The surface this nanobody covers on its target, a response regulator receiver domain-containing protein from Desulfoluna, centres on the exposed edge of a β-strand. Around that edge lie the loop leading into it, neighbouring helices and part of the C-terminal tail. All structures and effects described here are predicted, and none comes from measurement.

Target sequence: MVSLLVIDDDEALLNLYRLMLKRQGYRVHTAASGETGIRMFENGDYALVITDLVMGGMSGNGVAEYIRRSEKGVIPIIGVSGTPWQADARHFDAVMEKPVSMKDLVSSIRLLVGPPLEGEVAQRSGGVLRS

Starting nanobody, numbered sequentially along its chain: EVQLVESGGGLVQAGGFLRLSCELRGSTLPVVYSAWFRQAPGKEREFVAGMDDNTEYAEFVKGRFTISRDNAKSTVYLQMSSLKPEDTAIYFCARRLVSRTGGIYLYQTYWGRGTQVTVSS

A model of the two together, with the target as the first chain:
């Protein structure tokens, strides 16, 4: 079962993500802050991270940068924002503009977690850009 | 088919100059980040220089190399000067493209096949 980490300081959105993504067959873990999300990332194994860009405390850009510099830095990251042009393009595999369509979110997750999961391609994306 | 075409490598004496070029072909998508990496035999690939609206350089090459771009030609350059034997490596271009469909921005990194730089003493 594919485990997802969802980071957003809006608890109502976290609940919506959990319910809708669980219905699609994912195991969903949620964090209400960037700092909590990073702690969970370090202590768990996730196939993909979804993070809001604008949060109190650590931003989604900060979360993504941290993940890219870690040993698990090749993991796919989707950013979510009302201002997607503010995403640091170096760190995200996809950025979705709010309001988020669940159909589009699920399609993006399948694209990033499914084929092609060539080890070299995934490693190159994460490992190359974290220098 | 999207391709990065690298050129400008070769053999040069220490203290010499080379300009590496990396042309994007097969796509009109915007390039949001470009970078040069290098890999010497027996070593891990390492970052050399990168750019978006700003430039950044690895500490070991700062002051000797300059990254630049020509958007009209979809090309990024690495101007290398004061070359040392330690700069001998295969140099790889990486460029990150963005596509947009509705409210979704998808990013993809493409790699060149590399160009050999050999600096003789």
């Amino acid at each position: 079962m594919v485990s997802l980490l969802v980071i957003d300081d809006d608890e109502a959105l976290l609940n919506l993500y959990r319910l809708m993504l669980k219905r699609q067959g994912y195991r969903v873990h949620t964090a209400a802050s960037g700092e909590t999300g990073i702690r969970m990332f370090e202590n768990g194994d996730y196939a993909l991270v979804i993070t809001d860009l604008v949060m109190g405390g650590m931003s989604g850009n900060g979360v993504a940068e941290y993940i890219r510099r870690s040993e698990k830095g090749v993991i796919p990251i989707i950013g979510v924002s009302g201002t997607p042009w503010q995403a640091d393009a170096r760190h995200f595999d996809a950025v979705m503009e709010k309001p988020v369509s669940m159909k589009d979110l699920v399609s993006s997750i399948r694209l990033l977690v499914g084929p092609p999961l060539e080890g070299e391609v995934a490693q190159r994306s994460g490992g190359v850009l974290r220098s | 088919e999207v391709q990065l075409v690298e050129s400008g490598g070769g053999l040069v004496q220490a203290g010499g100059f080379l300009r590496l070029s990396c042309e994007l072909r097969g796509s009109t998508l915007p390039v949001v980040y470009s970078a040069w990496f290098r890999q010497a035999p027996g070593k891990e690939r390492e970052f050399v220089a990168g750019m978006d609206d700003n430039t950044e350089y690895a500490e070991f090459v700062k002051g000797r190399f300059t990254i630049s771009r020509d958007n009209a030609k979809s090309t990024v350059y690495l101007q290398m000067s004061s070359l040392k034997p330690e700069d001998t490596a295969i140099y790889f271009c990486a460029r990150r493209l963005v596509s947009r469909t509705g409210g979704i921005y998808l990013y993809q990194t493409y790699w060149g096949r590399g160009t050999q730089v050999t600096v003789s003493s």

In the starting design, CDR3 runs along the strand edge, with binder G103, Y105 and Y107 making backbone hydrogen bonds to target E97, V95 and D93. Binder R96 bonds to the backbone of the preceding loop, while binder E56 and R100 form salt bridges with target R90 and E97. This design is the first reference. Each mutant is built on the current reference and replaces it only by coming out ahead.

The first mutant combines R96K, G103S and Y107F, and is predicted to bind better. The lysine keeps the hydrogen bonds to the backbone of target A89 and F92 and adds one to that of R90. The serine preserves the strand pairing and also bonds to target D104, while the phenylalanine retains the tyrosine's contacts and picks up target F92. Any of these could contribute, and all three pass into the new reference.

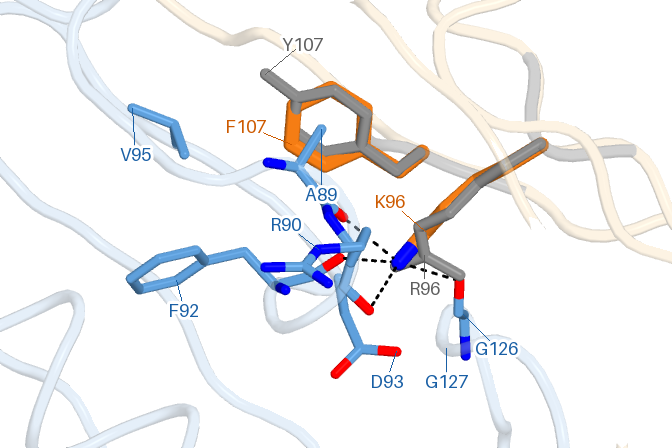
Y107F and R96K near target A89, R90, F92 and D93, with old side chains gray, new ones orange and target residues blue. The close-ups each come from a single predicted structure, whose polar contacts are dashed; some don't hold up in repeat predictions, and the text doesn't count them.

E56I with L106G gives a large predicted loss. In the reference, the glutamate pairs with target R90 and R130, and the leucine rests against target L111. The mutant cannot be placed reliably, so its contacts are unknown. Glycine plausibly removes a hydrophobic contact and loosens the paired stretch of CDR3.

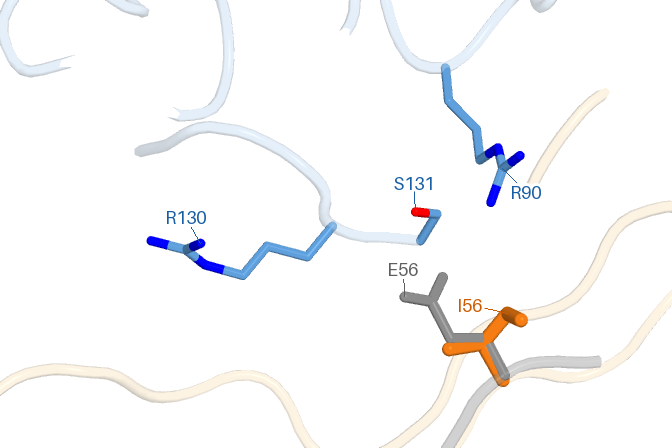
E56I beside target R90, R130 and S131.

S103N and F107Y leave predicted binding about the same. The asparagine trades the bond to target D104 for bonds to the backbone of target E97 and P99, perhaps an even exchange. The tyrosine touches the same residues as the phenylalanine, suggesting that its hydroxyl matters little. The reference keeps S103 and F107.

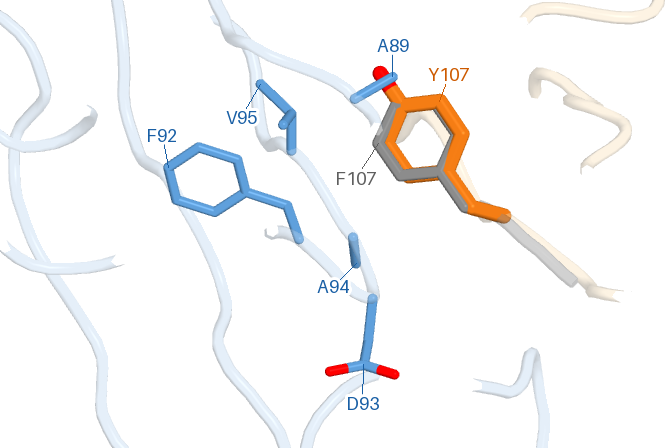
F107Y with target A89 and F92 to V95.

With Y33D and Y105P, the design comes out far behind in the prediction. No dependable pose emerges, but the old contacts suggest why. Binder Y105 lies against target P84 and pairs its backbone with target V95, and proline has no amide hydrogen to offer a neighbouring strand. Y33D also removes the ring that lies against target R90.

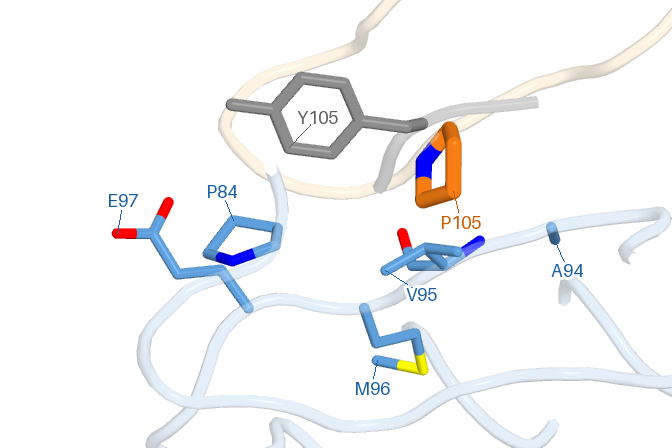
Y105P laid onto the reference pose, near target P84 and V95.

Pairing I104A with F107Y makes little predicted difference. The alanine still touches target M96 but no longer reaches target D104, and the ring at binder position 107 keeps its partners. Nearby, binder S103 gains a backbone hydrogen bond to target D104, and binder Y105 loses its packing against target V95. Position 104 seems not to need much bulk. Neither substitution is kept.

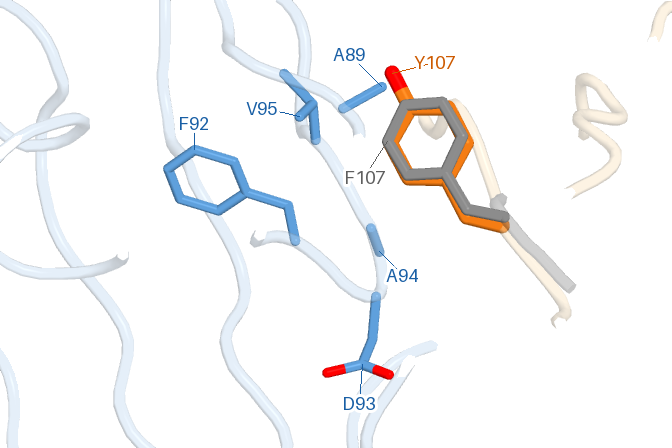
F107Y alongside target A89, F92, D93, A94 and V95.

For K96N with Y105D, the predicted effect is strongly negative. The nanobody moves to a different pose. Its residue 96 leaves the loop around target R90 for target A12 and L16, and its residue 105 gives up the pairing with target V95, only grazing target V100 to M102. A short neutral amide and a small acid probably cannot hold the original site as the lysine and aromatic ring do.

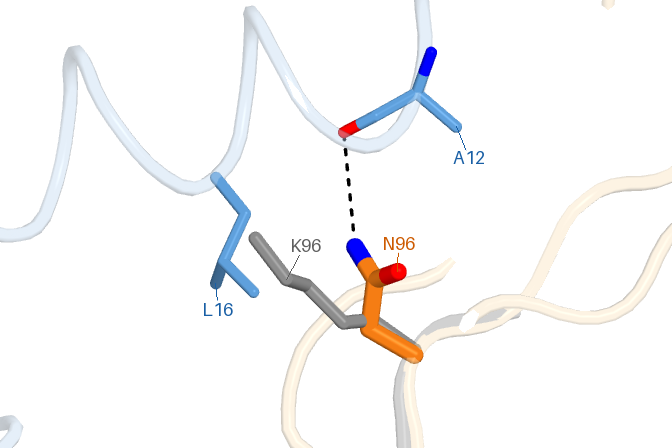
K96N near target A12 and L16, with the reference binder laid onto the mutant's pose.

The mutant carrying S103A and L106P is predicted to bind far worse. It has no trustworthy pose to inspect. Alanine lacks the hydroxyl with which serine can bond to target D104, and proline replaces the leucine that meets target L111. Proline also constrains the backbone between two strand-pairing residues, which may be the greater disturbance.

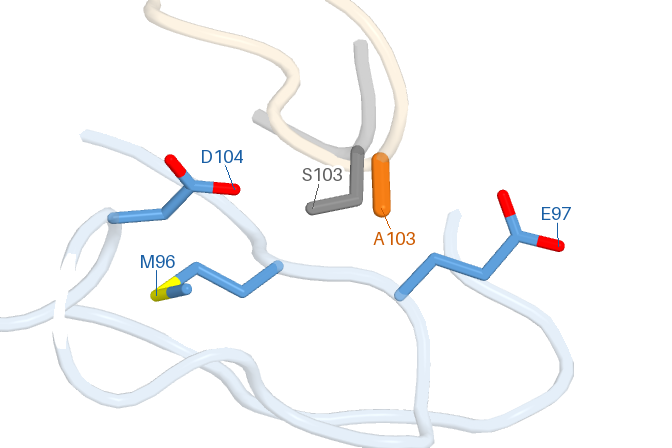
S103A with target M96, E97 and D104.

E56D together with T109E brings a predicted gain. The shorter aspartate loses the salt bridges to target R90 and R130 and only brushes R90, so those bridges appear dispensable. Where the threonine just reached target V128, the longer glutamate lies against target G127 and L129. Closer contact with the tail may explain the gain, although the two substitutions are not tested apart. Both join the reference.

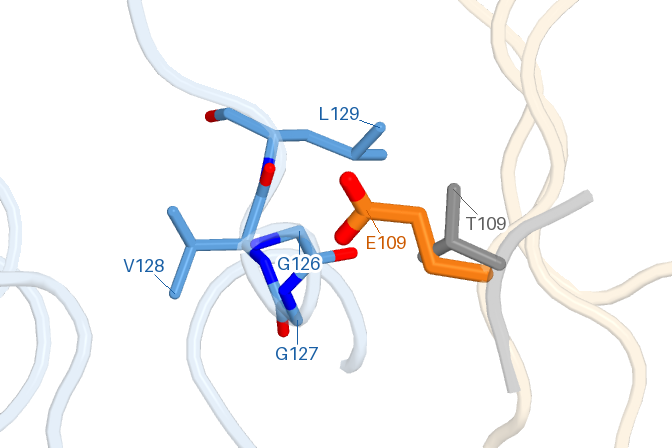
T109E beside target G126 to L129.

G102R, Y105N and E109V put the design far behind in the prediction. The new arginine only skims target E97. The asparagine keeps the backbone bond to target V95 but loses the ring's contact with target P84, and the valine loses target G127 and L129. Binder V32 also parts from target A89, and the salt bridge from binder R100 breaks. Backbone pairing seems insufficient without side-chain packing around it.

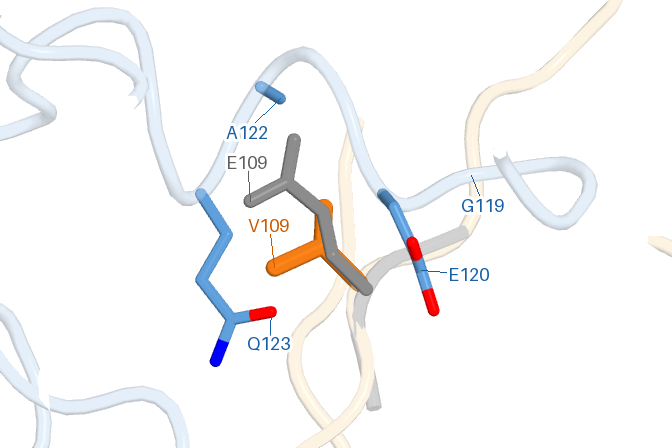
E109V near target A122 and Q123, with the reference binder laid onto the mutant's pose.

V32L plus Y33H produces a large predicted loss. The leucine touches target A89 as the valine did, while the histidine keeps target R90 but loses target L129. A smaller, more polar ring may suit that leucine poorly, though so modest a change in contacts does not account for the size of the loss.

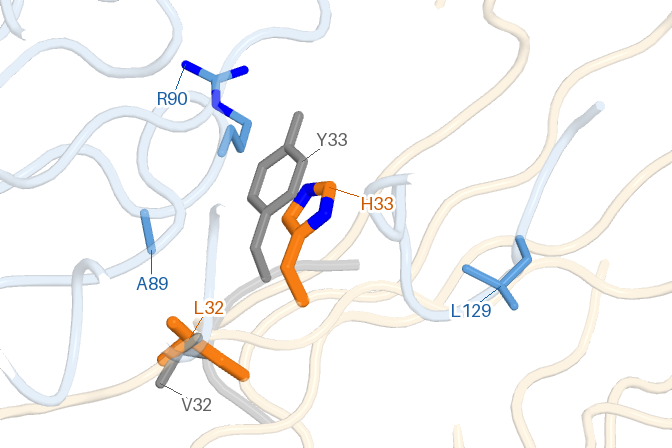
Y33H and V32L with target A89, R90 and L129.

With S99R and I104V, the mutant comes out ahead in the prediction. Neither serine nor arginine at binder position 99 makes a lasting contact, and the valine meets target M96 and D104 just as the isoleucine did. The one new contact is elsewhere, between framework W111 and target V128, so the cause remains unclear. Both substitutions are carried forward.

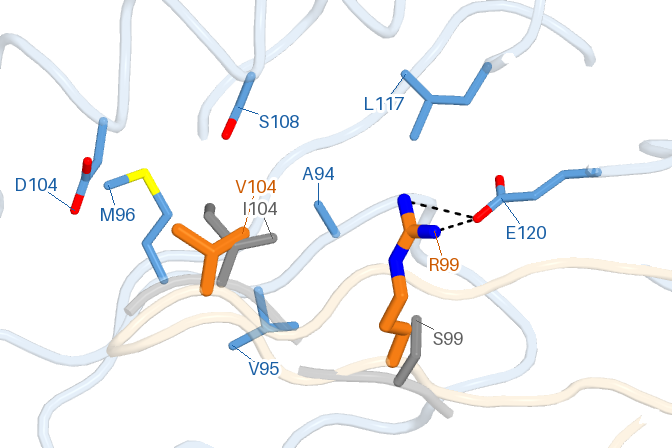
I104V and S99R, shown with target M96, D104 and S108.

R100K with Y110H is predicted to bind about as well as the reference. Lysine preserves the salt bridge to target E97, suggesting that either positive side chain serves. Binder Y110 has only a glancing contact with target Q123, so little is given up when histidine makes no regular contact. The reference is unchanged.

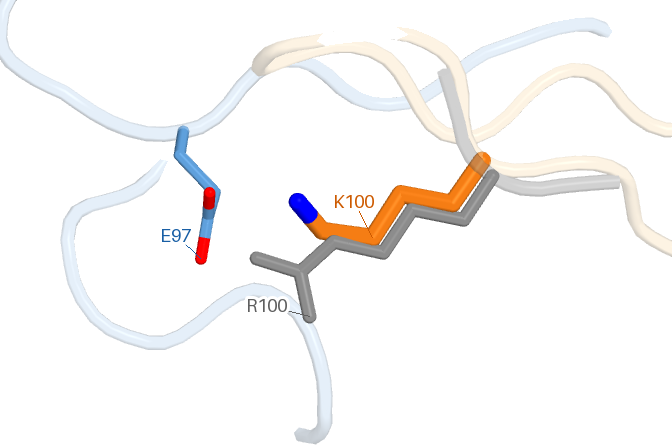
R100K beside target E97.

The predicted effect of Y33L and E109L is negative. Leucine at binder position 33 still meets target R90 and L129, but at 109 it touches target G126 instead of L129. The cost could come from that shift along the tail or from replacing a flat ring with a branched side chain.

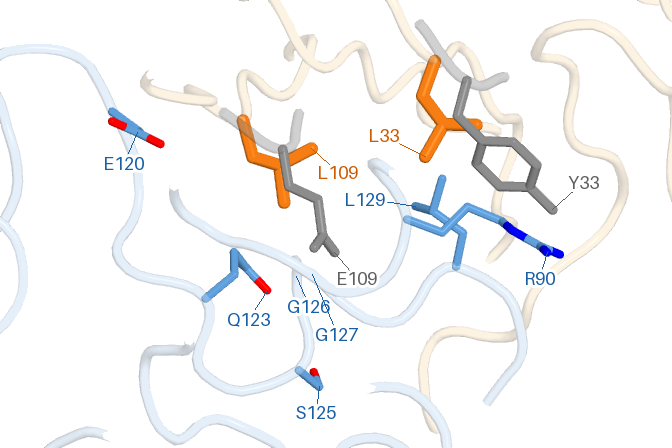
E109L and Y33L with target R90, G126 and L129.

A mutant with V32T and L106E is predicted to bind worse. The threonine retains only faint contact with target A89. The glutamate swaps the leucine's packing against target L111 for marginal contacts with target D93, A94 and L111. Both put polar groups against nonpolar partners, and the acid may also be unwelcome near target D93.

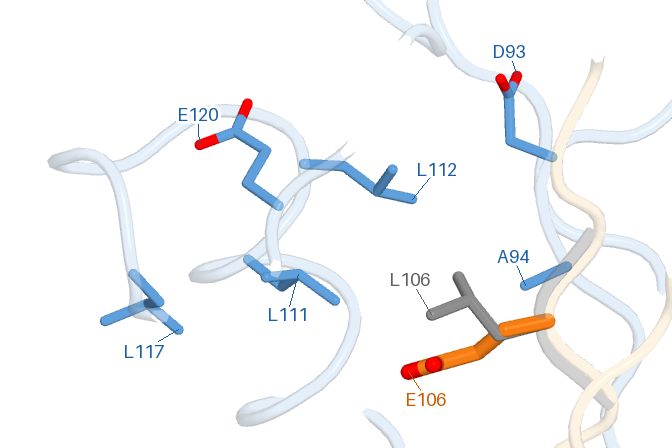
L106E near target D93, A94 and L111.

Combining Y33T and F107H leads to a large predicted loss. The threonine keeps target L129 but no longer reaches target R90, and binder E109 loses target L129. The histidine stays paired with target D93 and adds a hydrogen bond to the backbone of target F92, but stops packing against target A94 and V95. The added bond apparently fails to repay the lost packing.

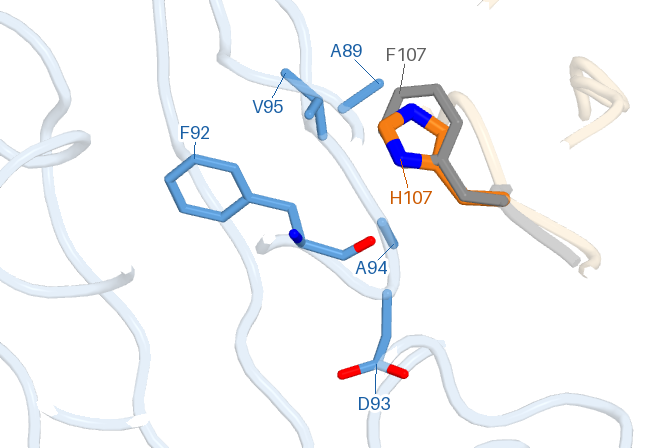
F107H among target A89, F92, D93, A94 and V95.

The best design is therefore the reference formed by adding S99R and I104V. Relative to the start it carries E56D, R96K, S99R, G103S, I104V, Y107F and T109E. It is predicted to bind far better than the starting nanobody, with moderate confidence in the modelled interface.

Final nanobody: EVQLVESGGGLVQAGGFLRLSCELRGSTLPVVYSAWFRQAPGKEREFVAGMDDNTDYAEFVKGRFTISRDNAKSTVYLQMSSLKPEDTAIYFCARKLVRRTGSVYLFQEYWGRGTQVTVSS

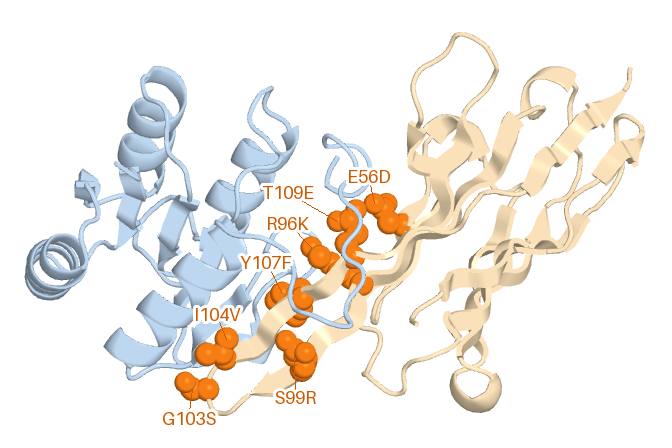
The whole final complex, with the target pale blue, the binder pale orange and side chains that differ from the start as orange spheres.

Against this target, the predictions favor a CDR3 that extends the β-sheet, with binder positions 103, 105 and 107 pairing with target E97, V95 and D93. The preferred side chains along this stretch are tyrosine at 105 against target P84, leucine at 106 against target L111, and phenylalanine or tyrosine at 107 among target A89, F92 and V95. On either side, the predictions favor lysine at binder 96 facing the loop backbone, and accept arginine or lysine at binder 100 opposite target E97. Binder V32 supplies a nonpolar contact with target A89, while binder Y33 and E109, with framework F37 and W111, gather around target L129 in the tail.

There is latitude at binder 103 for serine or asparagine and at 104 for a smaller aliphatic residue, and position 56 need not form a salt bridge. The predictions disfavor proline at binder 105 or 106, glycine or an acid at 106, smaller polar replacements for the rings at 33, 105 and 107, and aliphatic residues at 109. Because every mutant combines substitutions, these preferences are inferences from the overall pattern.